# Side-chain swaps in a minibinder against a Planococcus peroxiredoxin family protein

Target, a peroxiredoxin family protein from Planococcus: MGKWSGGNKTVEQTKSTNIILFSGDYDKAMAAYIIANGAAAYDHKVTIFHTFWGLNALRKDNPPAVKKGFLERQFARMMPRGADKMGLSNMNMGGMGPKMIKQVIGKHNAMTMPQLIEMAQEQDINLVACTMTMDLLGLQQEELLDDVTYAGVAAYLADAEDGNVNLFI

Starting minibinder, 81 residues: MDPEVRARIARLYDRSKDPRQRQAAEELLDSPELRAAYRAALERMERRFGPSVVRSFAEQARPRALLRLARRELRRLRRAQ

Predicted structure:
Amino acid sequence: MGKWSGGNKTVEQTKSTNIILFSGDYDKAMAAYIIANGAAAYDHKVTIFHTFWGLNALRKDNPPAVKKGFLERQFARMMPRGADKMGLSNMNMGGMGPKMIKQVIGKHNAMTMPQLIEMAQEQDINLVACTMTMDLLGLQQEELLDDVTYAGVAAYLADAEDGNVNLFI
Amino acid sequence: MDPEVRARIARLYDRSKDPRQRQAAEELLDSPELRAAYRAALERMERRFGPSVVRSFAEQARPRALLRLARRELRRLRRAQ
């Protein structure tokens, strides 16, 4: 009697969706989370790797005061506090654009960025914060949402090299 | 109600060609406890996001995603003891 290798296996692996969220813009973060939530519902293993300005989506609305150097304090003042405070990539219009799109979101019963993040957590989407860019921007773990994983680019690449859907937003 | 949840899962089973999706659907069909947990998860989702979000999720979700949600909710309920 022989061994069969791969004889009866037609579906072997869970497909994955791996998103780098680089952008700190509300509309781009919204797109990333809509795709991620849809992919999770479609039974993908989903990871969102937040790097650079994308880390702002993970900031608490009222982050605790933490000790920072001068440059890090400048970044903290300039960066939005949480996903709901991010500006738009286009049509920001001095802050009017985000207010308008939130009104449209409410009118259509669509999810806001905080709700999209909460939905992602409900679906066990892996929310990853890039440790290197946290250090560069002076962001500490106490300033970020709970249930965030902390890793470097190598963790993203390990997921992405065999990933089915790999996106940079 | 459980009969409606069960019927929905049965339809997903019938439409699924992937053996792993069919197996997940069977696990849900065979376990009243998992179906109750799934229903509880949907109710919590509806309270937090509204009924249209729940409907959209239910229309696009595959059986293994439903099972994952049910298992997560069951763990949450057990921890609340």

The target site combines nonpolar surface at Ala41, Tyr42, Met111 and Met119 with the acidic residues Glu12, Asp43, Glu118, Glu122 and Asp124. The binder meets it through helices 2 to 5 and the loop preceding helix 5. All structures and binding changes here are computed, not measured in the laboratory. Each variant carries swaps in the binder and is compared with its parent, the best design so far.

## Variant 1

The swap p.Met45Phe is expected to enhance affinity. In helix 3, methionine rests against target Met119, whereas phenylalanine also reaches Glu122. The rigid ring probably covers this surface better, although binder Arg64 loses its hydrogen bond to target Thr14. Phe45 is carried forward.

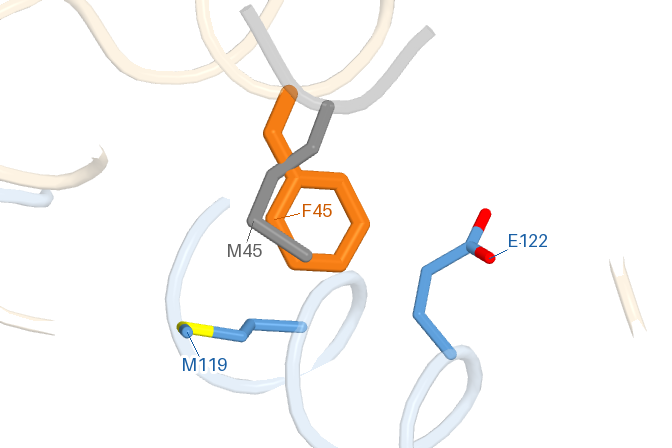
The p.Met45Phe swap beside target Met119 and Glu122, with the old side chain gray, the new one orange and target residues blue. Throughout, dashed lines are the polar contacts of just the one model drawn; some don't hold up in repeat predictions, and the text doesn't count them.

## Variant 2

With p.Phe49Arg, computed binding goes down sharply. The parent's helix 3 ring lies against target Met111, Gln115, Glu118 and Met119, but the variant cannot be placed reliably. A charged group is probably costly between the methionines, and Phe49 stays.

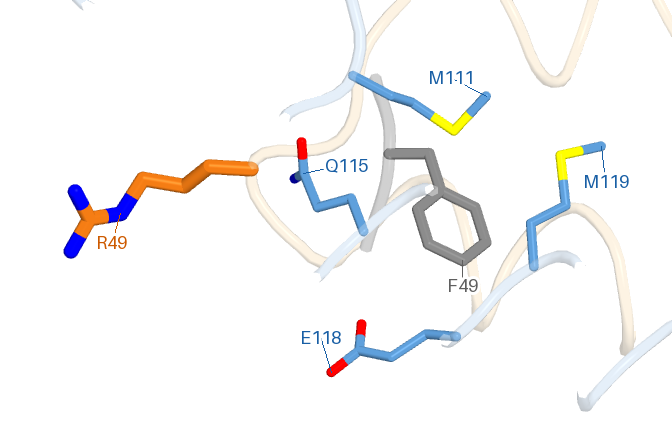
The p.Phe49Arg swap laid onto the parent's pose, with target Met111, Gln115, Glu118 and Met119.

## Variant 3

The pair p.Tyr13Arg + p.Ala40Ser scores above the parent. Neither position, in helices 1 and 3 respectively, touches the target steadily before or after. Binder Arg64 regains its hydrogen bond to target Thr14, but direct contacts at the swapped positions do not explain the gain. Both swaps are kept.

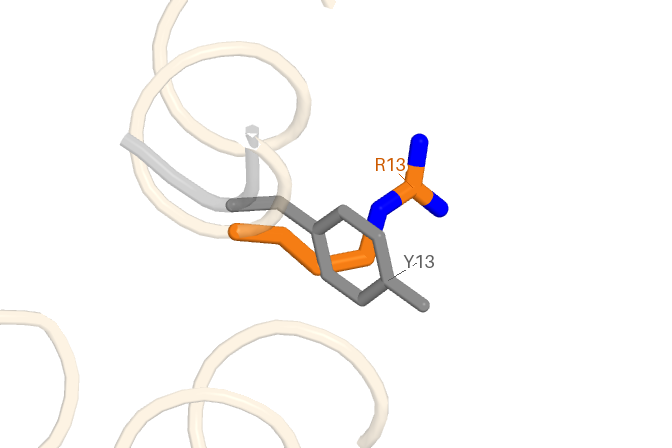
The p.Tyr13Arg swap, with no target residue near enough to draw.

## Variant 4

Computed binding is essentially unchanged by p.Ala7Arg + p.Gln60Asn. Position 7 in helix 1 makes no lasting contact. In helix 4, Gln60 grazes target Ala41 and Tyr42, and the shorter asparagine only Tyr42. Binder Phe57 leaves target Met119 and binder Arg64 leaves target Thr14, at no evident net cost. The parent stands.

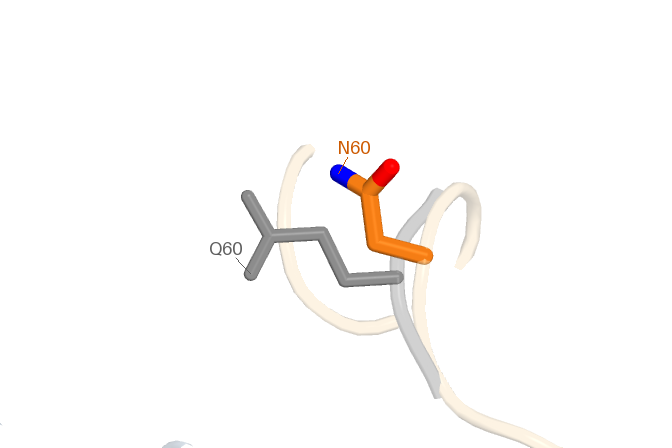
The p.Gln60Asn swap, with no target residue within drawing range.

## Variant 5

The combination p.Phe45Trp + p.Ser52Ala + p.Ala61Asn is predicted to be very harmful. Trp45 keeps the old packing, reaches target Gln123 and hydrogen-bonds to Glu122, while binder Arg72 loses its polar links to that glutamate. Ala52 gives up a faint contact with target Asn109, and Asn61 remains on target Ala41. An oversized indole or an amide on nonpolar surface could be responsible. None is kept.

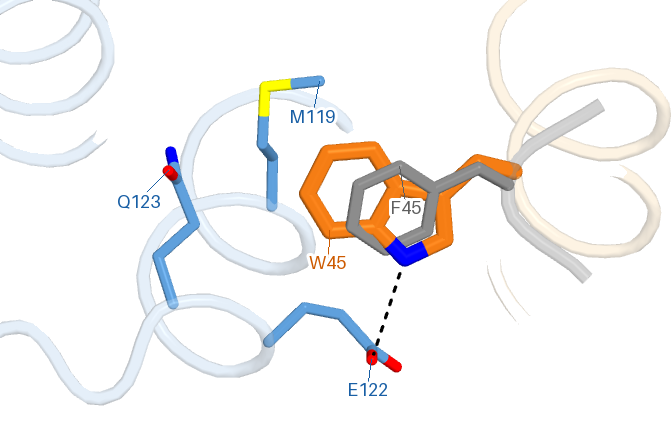
The p.Phe45Trp swap with target Met119, Glu122 and Gln123.

## Variant 6

Together, p.Arg44Tyr + p.Ala65Met + p.Arg76Lys are expected to reduce affinity and are dropped. In helix 3, Tyr44 replaces a salt bridge to target Glu122 with a hydrogen bond. In helix 5, Met65 extends from target Ala41 to Gln123, while position 76 has no steady partner in either design. Lost charge pairing may contribute, as may the loss of binder Arg48's backbone hydrogen bond to target Gln115.

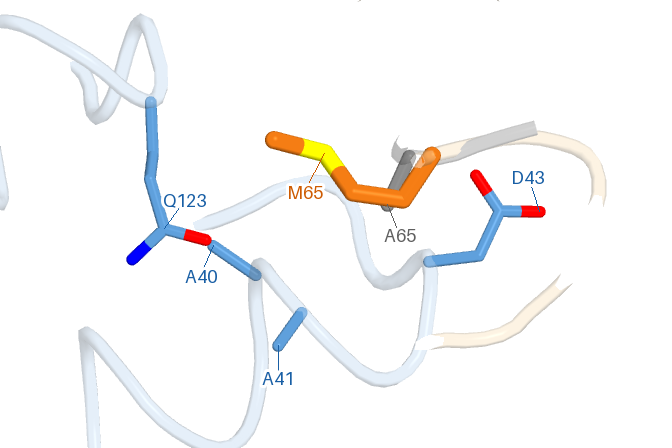
The p.Ala65Met swap with target Ala40, Ala41, Asp43 and Gln123.

## Variant 7

With p.Lys17Gly + p.Ser31Asp + p.Ala41Leu, computed binding goes up. Loop positions 17 and 31 remain without stable target contacts, and binder Leu41 in helix 3 newly brushes target Glu122. Binder Val53 and Phe57 both come off target Met119. These changes offer little explanation for the gain, and all three swaps pass to the new parent.

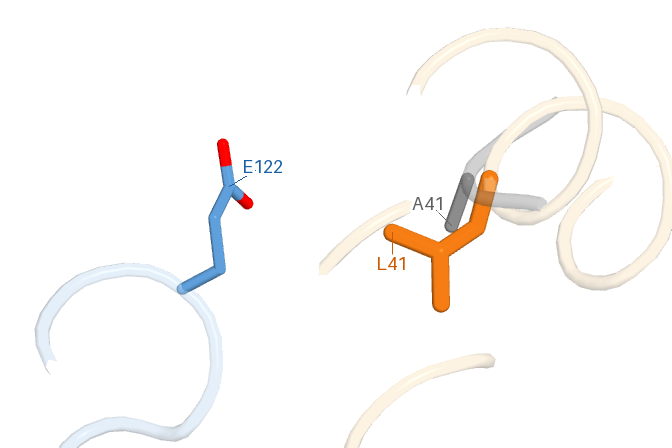
The binder's p.Ala41Leu swap beside target Glu122.

## Variant 8

The set p.Arg20Ala + p.Arg48Gly + p.Val53Phe scores far below the parent, which is retained. Salt bridges disappear between Arg20 in helix 2 and target Glu12, and between Arg48 in helix 3 and target Glu118. Glycine also sheds side-chain packing and may loosen the helix. Phe53 adds contact with target Met119 and binder Arg64 pairs with target Glu12, apparently without compensating.

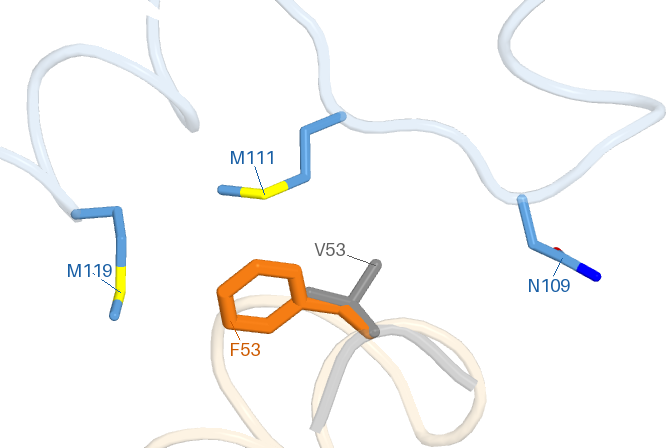
The p.Val53Phe swap with target Asn109, Met111 and Met119.

## Variant 9

The swaps p.Arg20Phe + p.Phe49Val + p.Arg68Ala are expected to reduce affinity greatly and are discarded. The small Val49 touches only target Gln115, giving up the methionines and Glu118. Phe20 trades target Glu12 for Trp4, and Ala68 no longer reaches target Gln123 or Asp124. Binder Arg72 also releases target Glu122, so lost packing and lost charge pairing cannot be separated.

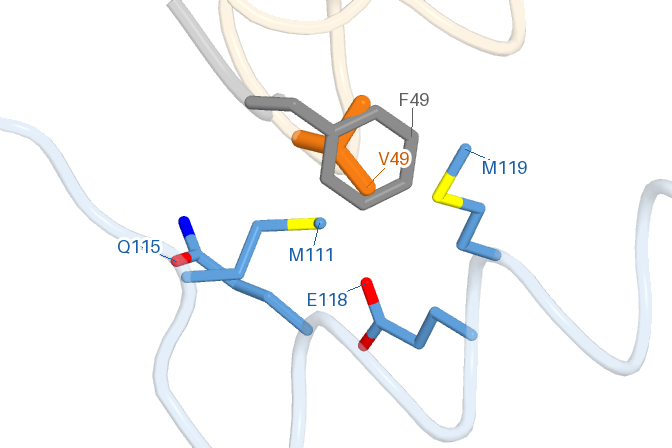
The p.Phe49Val swap with target Met111, Gln115, Glu118 and Met119.

## Variant 10

For p.Phe45His + p.Ser52Glu + p.Arg64Leu, computed binding goes down. His45 hydrogen-bonds to target Glu122 but leaves Met119, suggesting that a polar ring suits this spot less well. Glu52 only skims target His108 and Asn109, and Leu64 touches target Asp43 without the former salt bridge. The parent is unchanged.

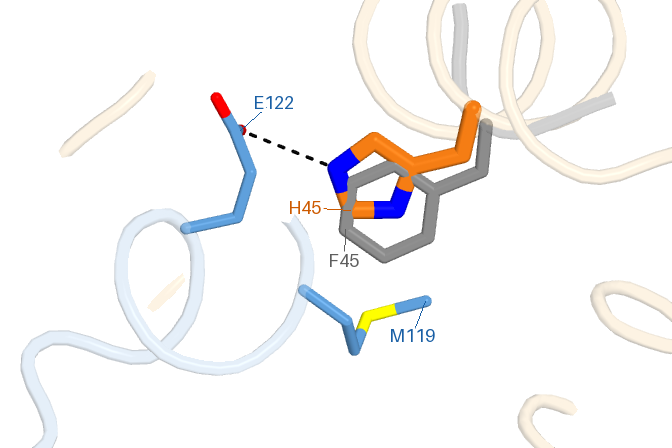
The p.Phe45His swap with target Met119 and Glu122.

## Variant 11

The helix 5 pair p.Arg68Gln + p.Arg72Lys is predicted to be harmless, with no gain to carry forward. Gln68 loses the links to target Gln123 and Asp124. Lys72 keeps the salt bridge to target Asp124 and the hydrogen bond to the Glu122 backbone, but not the Glu122 salt bridge. A positive charge at 72 may therefore suffice here.

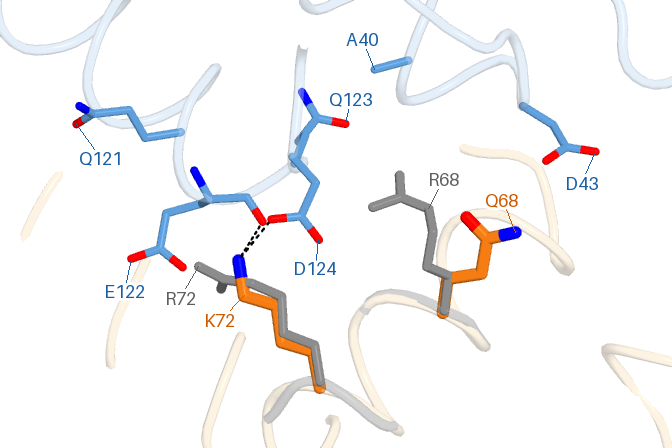
The p.Arg72Lys and p.Arg68Gln swaps with target residues including Asp43, Glu122, Gln123 and Asp124.

## Variant 12

Combining p.Arg20Val + p.Ala61Phe + p.Arg62Ala sends computed binding steeply down, and the parent remains. Val20 loses target Glu12. In the loop, Phe61 extends to target Gln123, while Ala62 keeps the backbone hydrogen bond with target Ala41 but leaves Asp43. Binder Phe57 shifts from target Ala41 to Met111, perhaps crowded by the new ring.

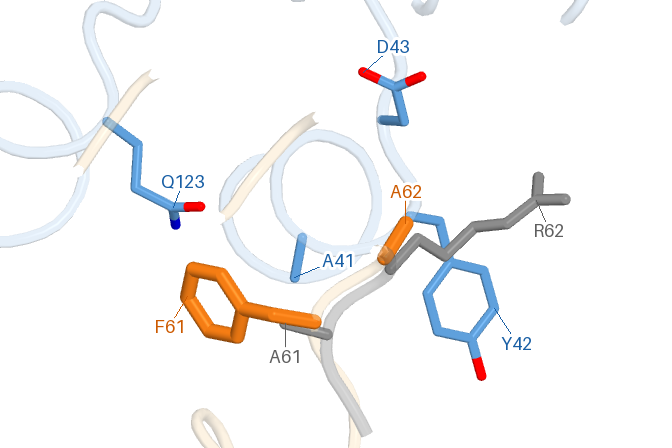
The p.Arg62Ala and p.Ala61Phe swaps with target Ala41, Tyr42, Asp43 and Gln123.

## Variant 13

The trio p.Arg20Glu + p.Ala65Pro + p.Leu69Gln is predicted to be strongly harmful and is set aside. Glu20 loses contact with target Glu12, plausibly through repulsion. Pro65 meets target Asp43 instead of Ala41 and may distort helix 5. Gln69 hydrogen-bonds to the backbone of target Glu122, while binder Arg72 loses its packing and salt bridge there.

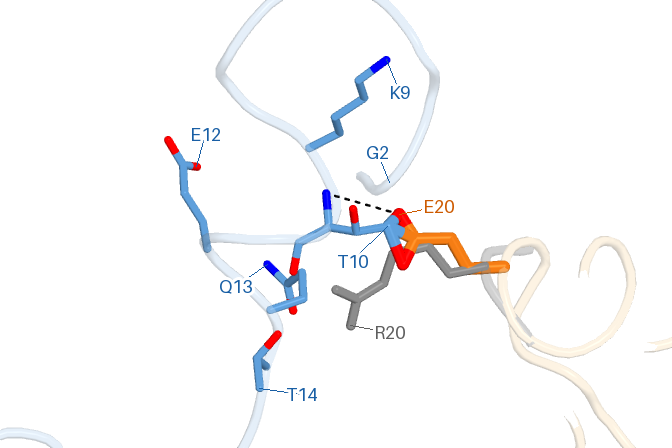
The p.Arg20Glu swap with target residues including Glu12, Gln13 and Thr14.

## Variant 14

A variant carrying p.Arg48Glu + p.Ala61Ser + p.Arg64Tyr scores far below the parent and is not kept. No dependable bound arrangement emerges, so its contacts are unknown. The parent's arginines pair with target Glu118 and Asp43, and Ala61 rests on target Ala41. Placing an acid opposite target Glu118 is one plausible cause.

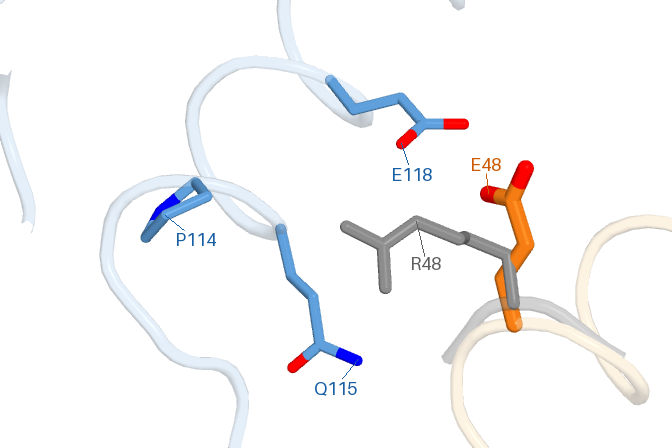
The p.Arg48Glu swap laid onto the parent's pose, with target Pro114, Gln115 and Glu118.

## Variant 15

The pair p.Phe49Tyr + p.Arg68Ala is expected to reduce affinity, and neither swap is retained. Tyr49 hydrogen-bonds to the backbone of target Met119 but loses Glu118, while Ala68 leaves target Gln123 and Asp124. Because variant 11 tolerates losing those Arg68 contacts, suspicion falls on the added hydroxyl, though its effect is not isolated.

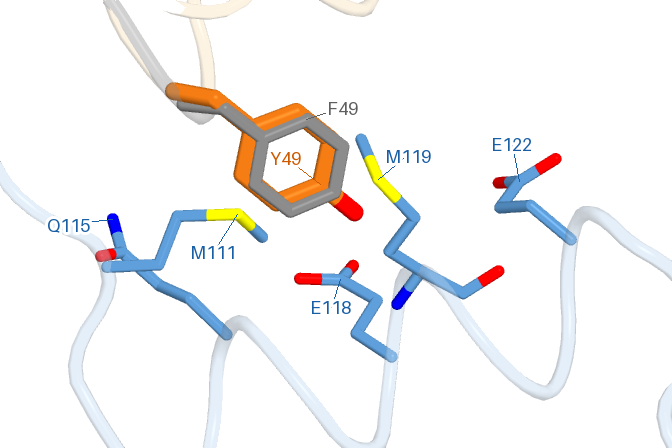
The p.Phe49Tyr swap with target Met111, Gln115, Glu118, Met119 and Glu122.

## Variant 16

With p.Ala65His + p.Arg68Gln + p.Leu69Asn, computed binding goes down markedly, leaving the parent in place. His65 adds packing and hydrogen bonds at target Ala40 and Gln123, yet Gln68 disengages and binder Arg72 loses its packing and salt bridge with target Glu122. Position 69 stays marginal. The bulkier histidine may push helix 5 out of position.

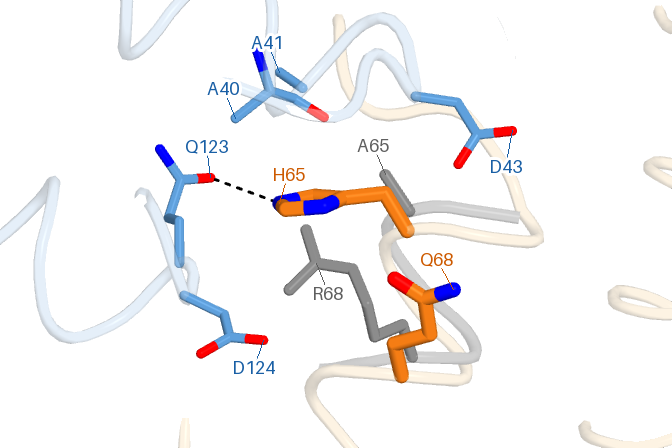
The p.Ala65His and p.Arg68Gln swaps with target Ala40, Ala41, Asp43, Gln123 and Asp124.

## Variant 17

The pair p.Ala61Ile + p.Arg64Ile scores about level with the parent and is not adopted. Ile61 still rests on target Ala41, and Ile64 touches target Asp43 without a salt bridge. Binder Phe57 and Arg62 lose packing on those same residues, respectively. The Arg64 charge appears dispensable, which hints that the other swaps account for the drop in variant 10.

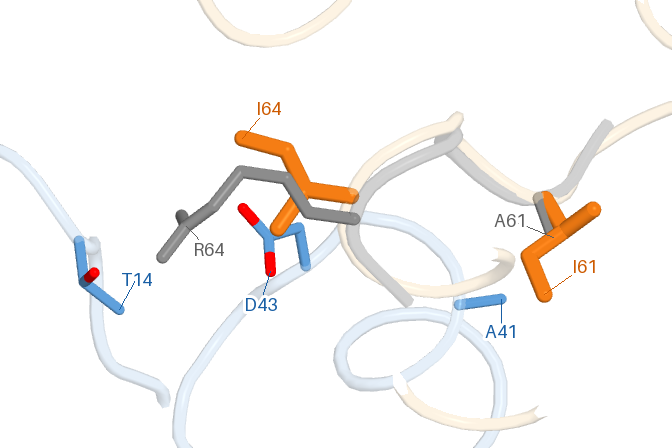
The p.Arg64Ile and p.Ala61Ile swaps with target Thr14, Ala41 and Asp43.

## Final design and target preferences

The best design overall is variant 7: MDPEVRARIARLRDRSGDPRQRQAAEELLDDPELRAAYRSLLERFERRFGPSVVRSFAEQARPRALLRLARRELRRLRRAQ

It carries p.Tyr13Arg + p.Lys17Gly + p.Ser31Asp + p.Ala40Ser + p.Ala41Leu + p.Met45Phe. Its predicted binding is far above that of the starting design, and its interface is modelled with confidence.

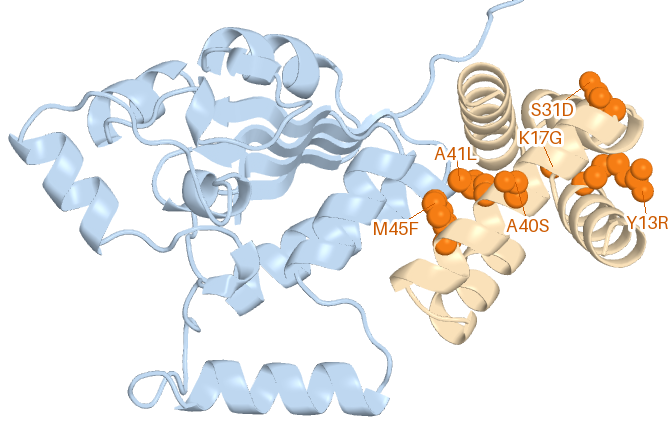
The final complex, with the target pale blue, the binder pale orange and side chains that differ from the start as orange spheres.

The predictions favor phenylalanine at binder positions 45 and 49, covering the target surface around Met111 and Met119. Phe45 is the only gain traced to a single swap, and every variant replacing either ring fares worse, even when it adds hydrogen bonds.

Around this core, they favor positive side chains facing the target's acids: binder Arg20, Arg44 and Arg48 opposite target Glu12, Glu122 and Glu118, respectively, and arginine or lysine at 72 opposite target Asp124. This evidence comes from combined swaps, and the charges at binder 64 and 68 appear replaceable. Target Ala41 is best served by the backbone hydrogen bond from binder Arg62, alanine at 65 and an aliphatic residue at 61.

The predictions argue against a charged Arg49 and, less directly, against polar or oversized rings in the core, acids at binder 20 or 48, and bulk or proline at 65.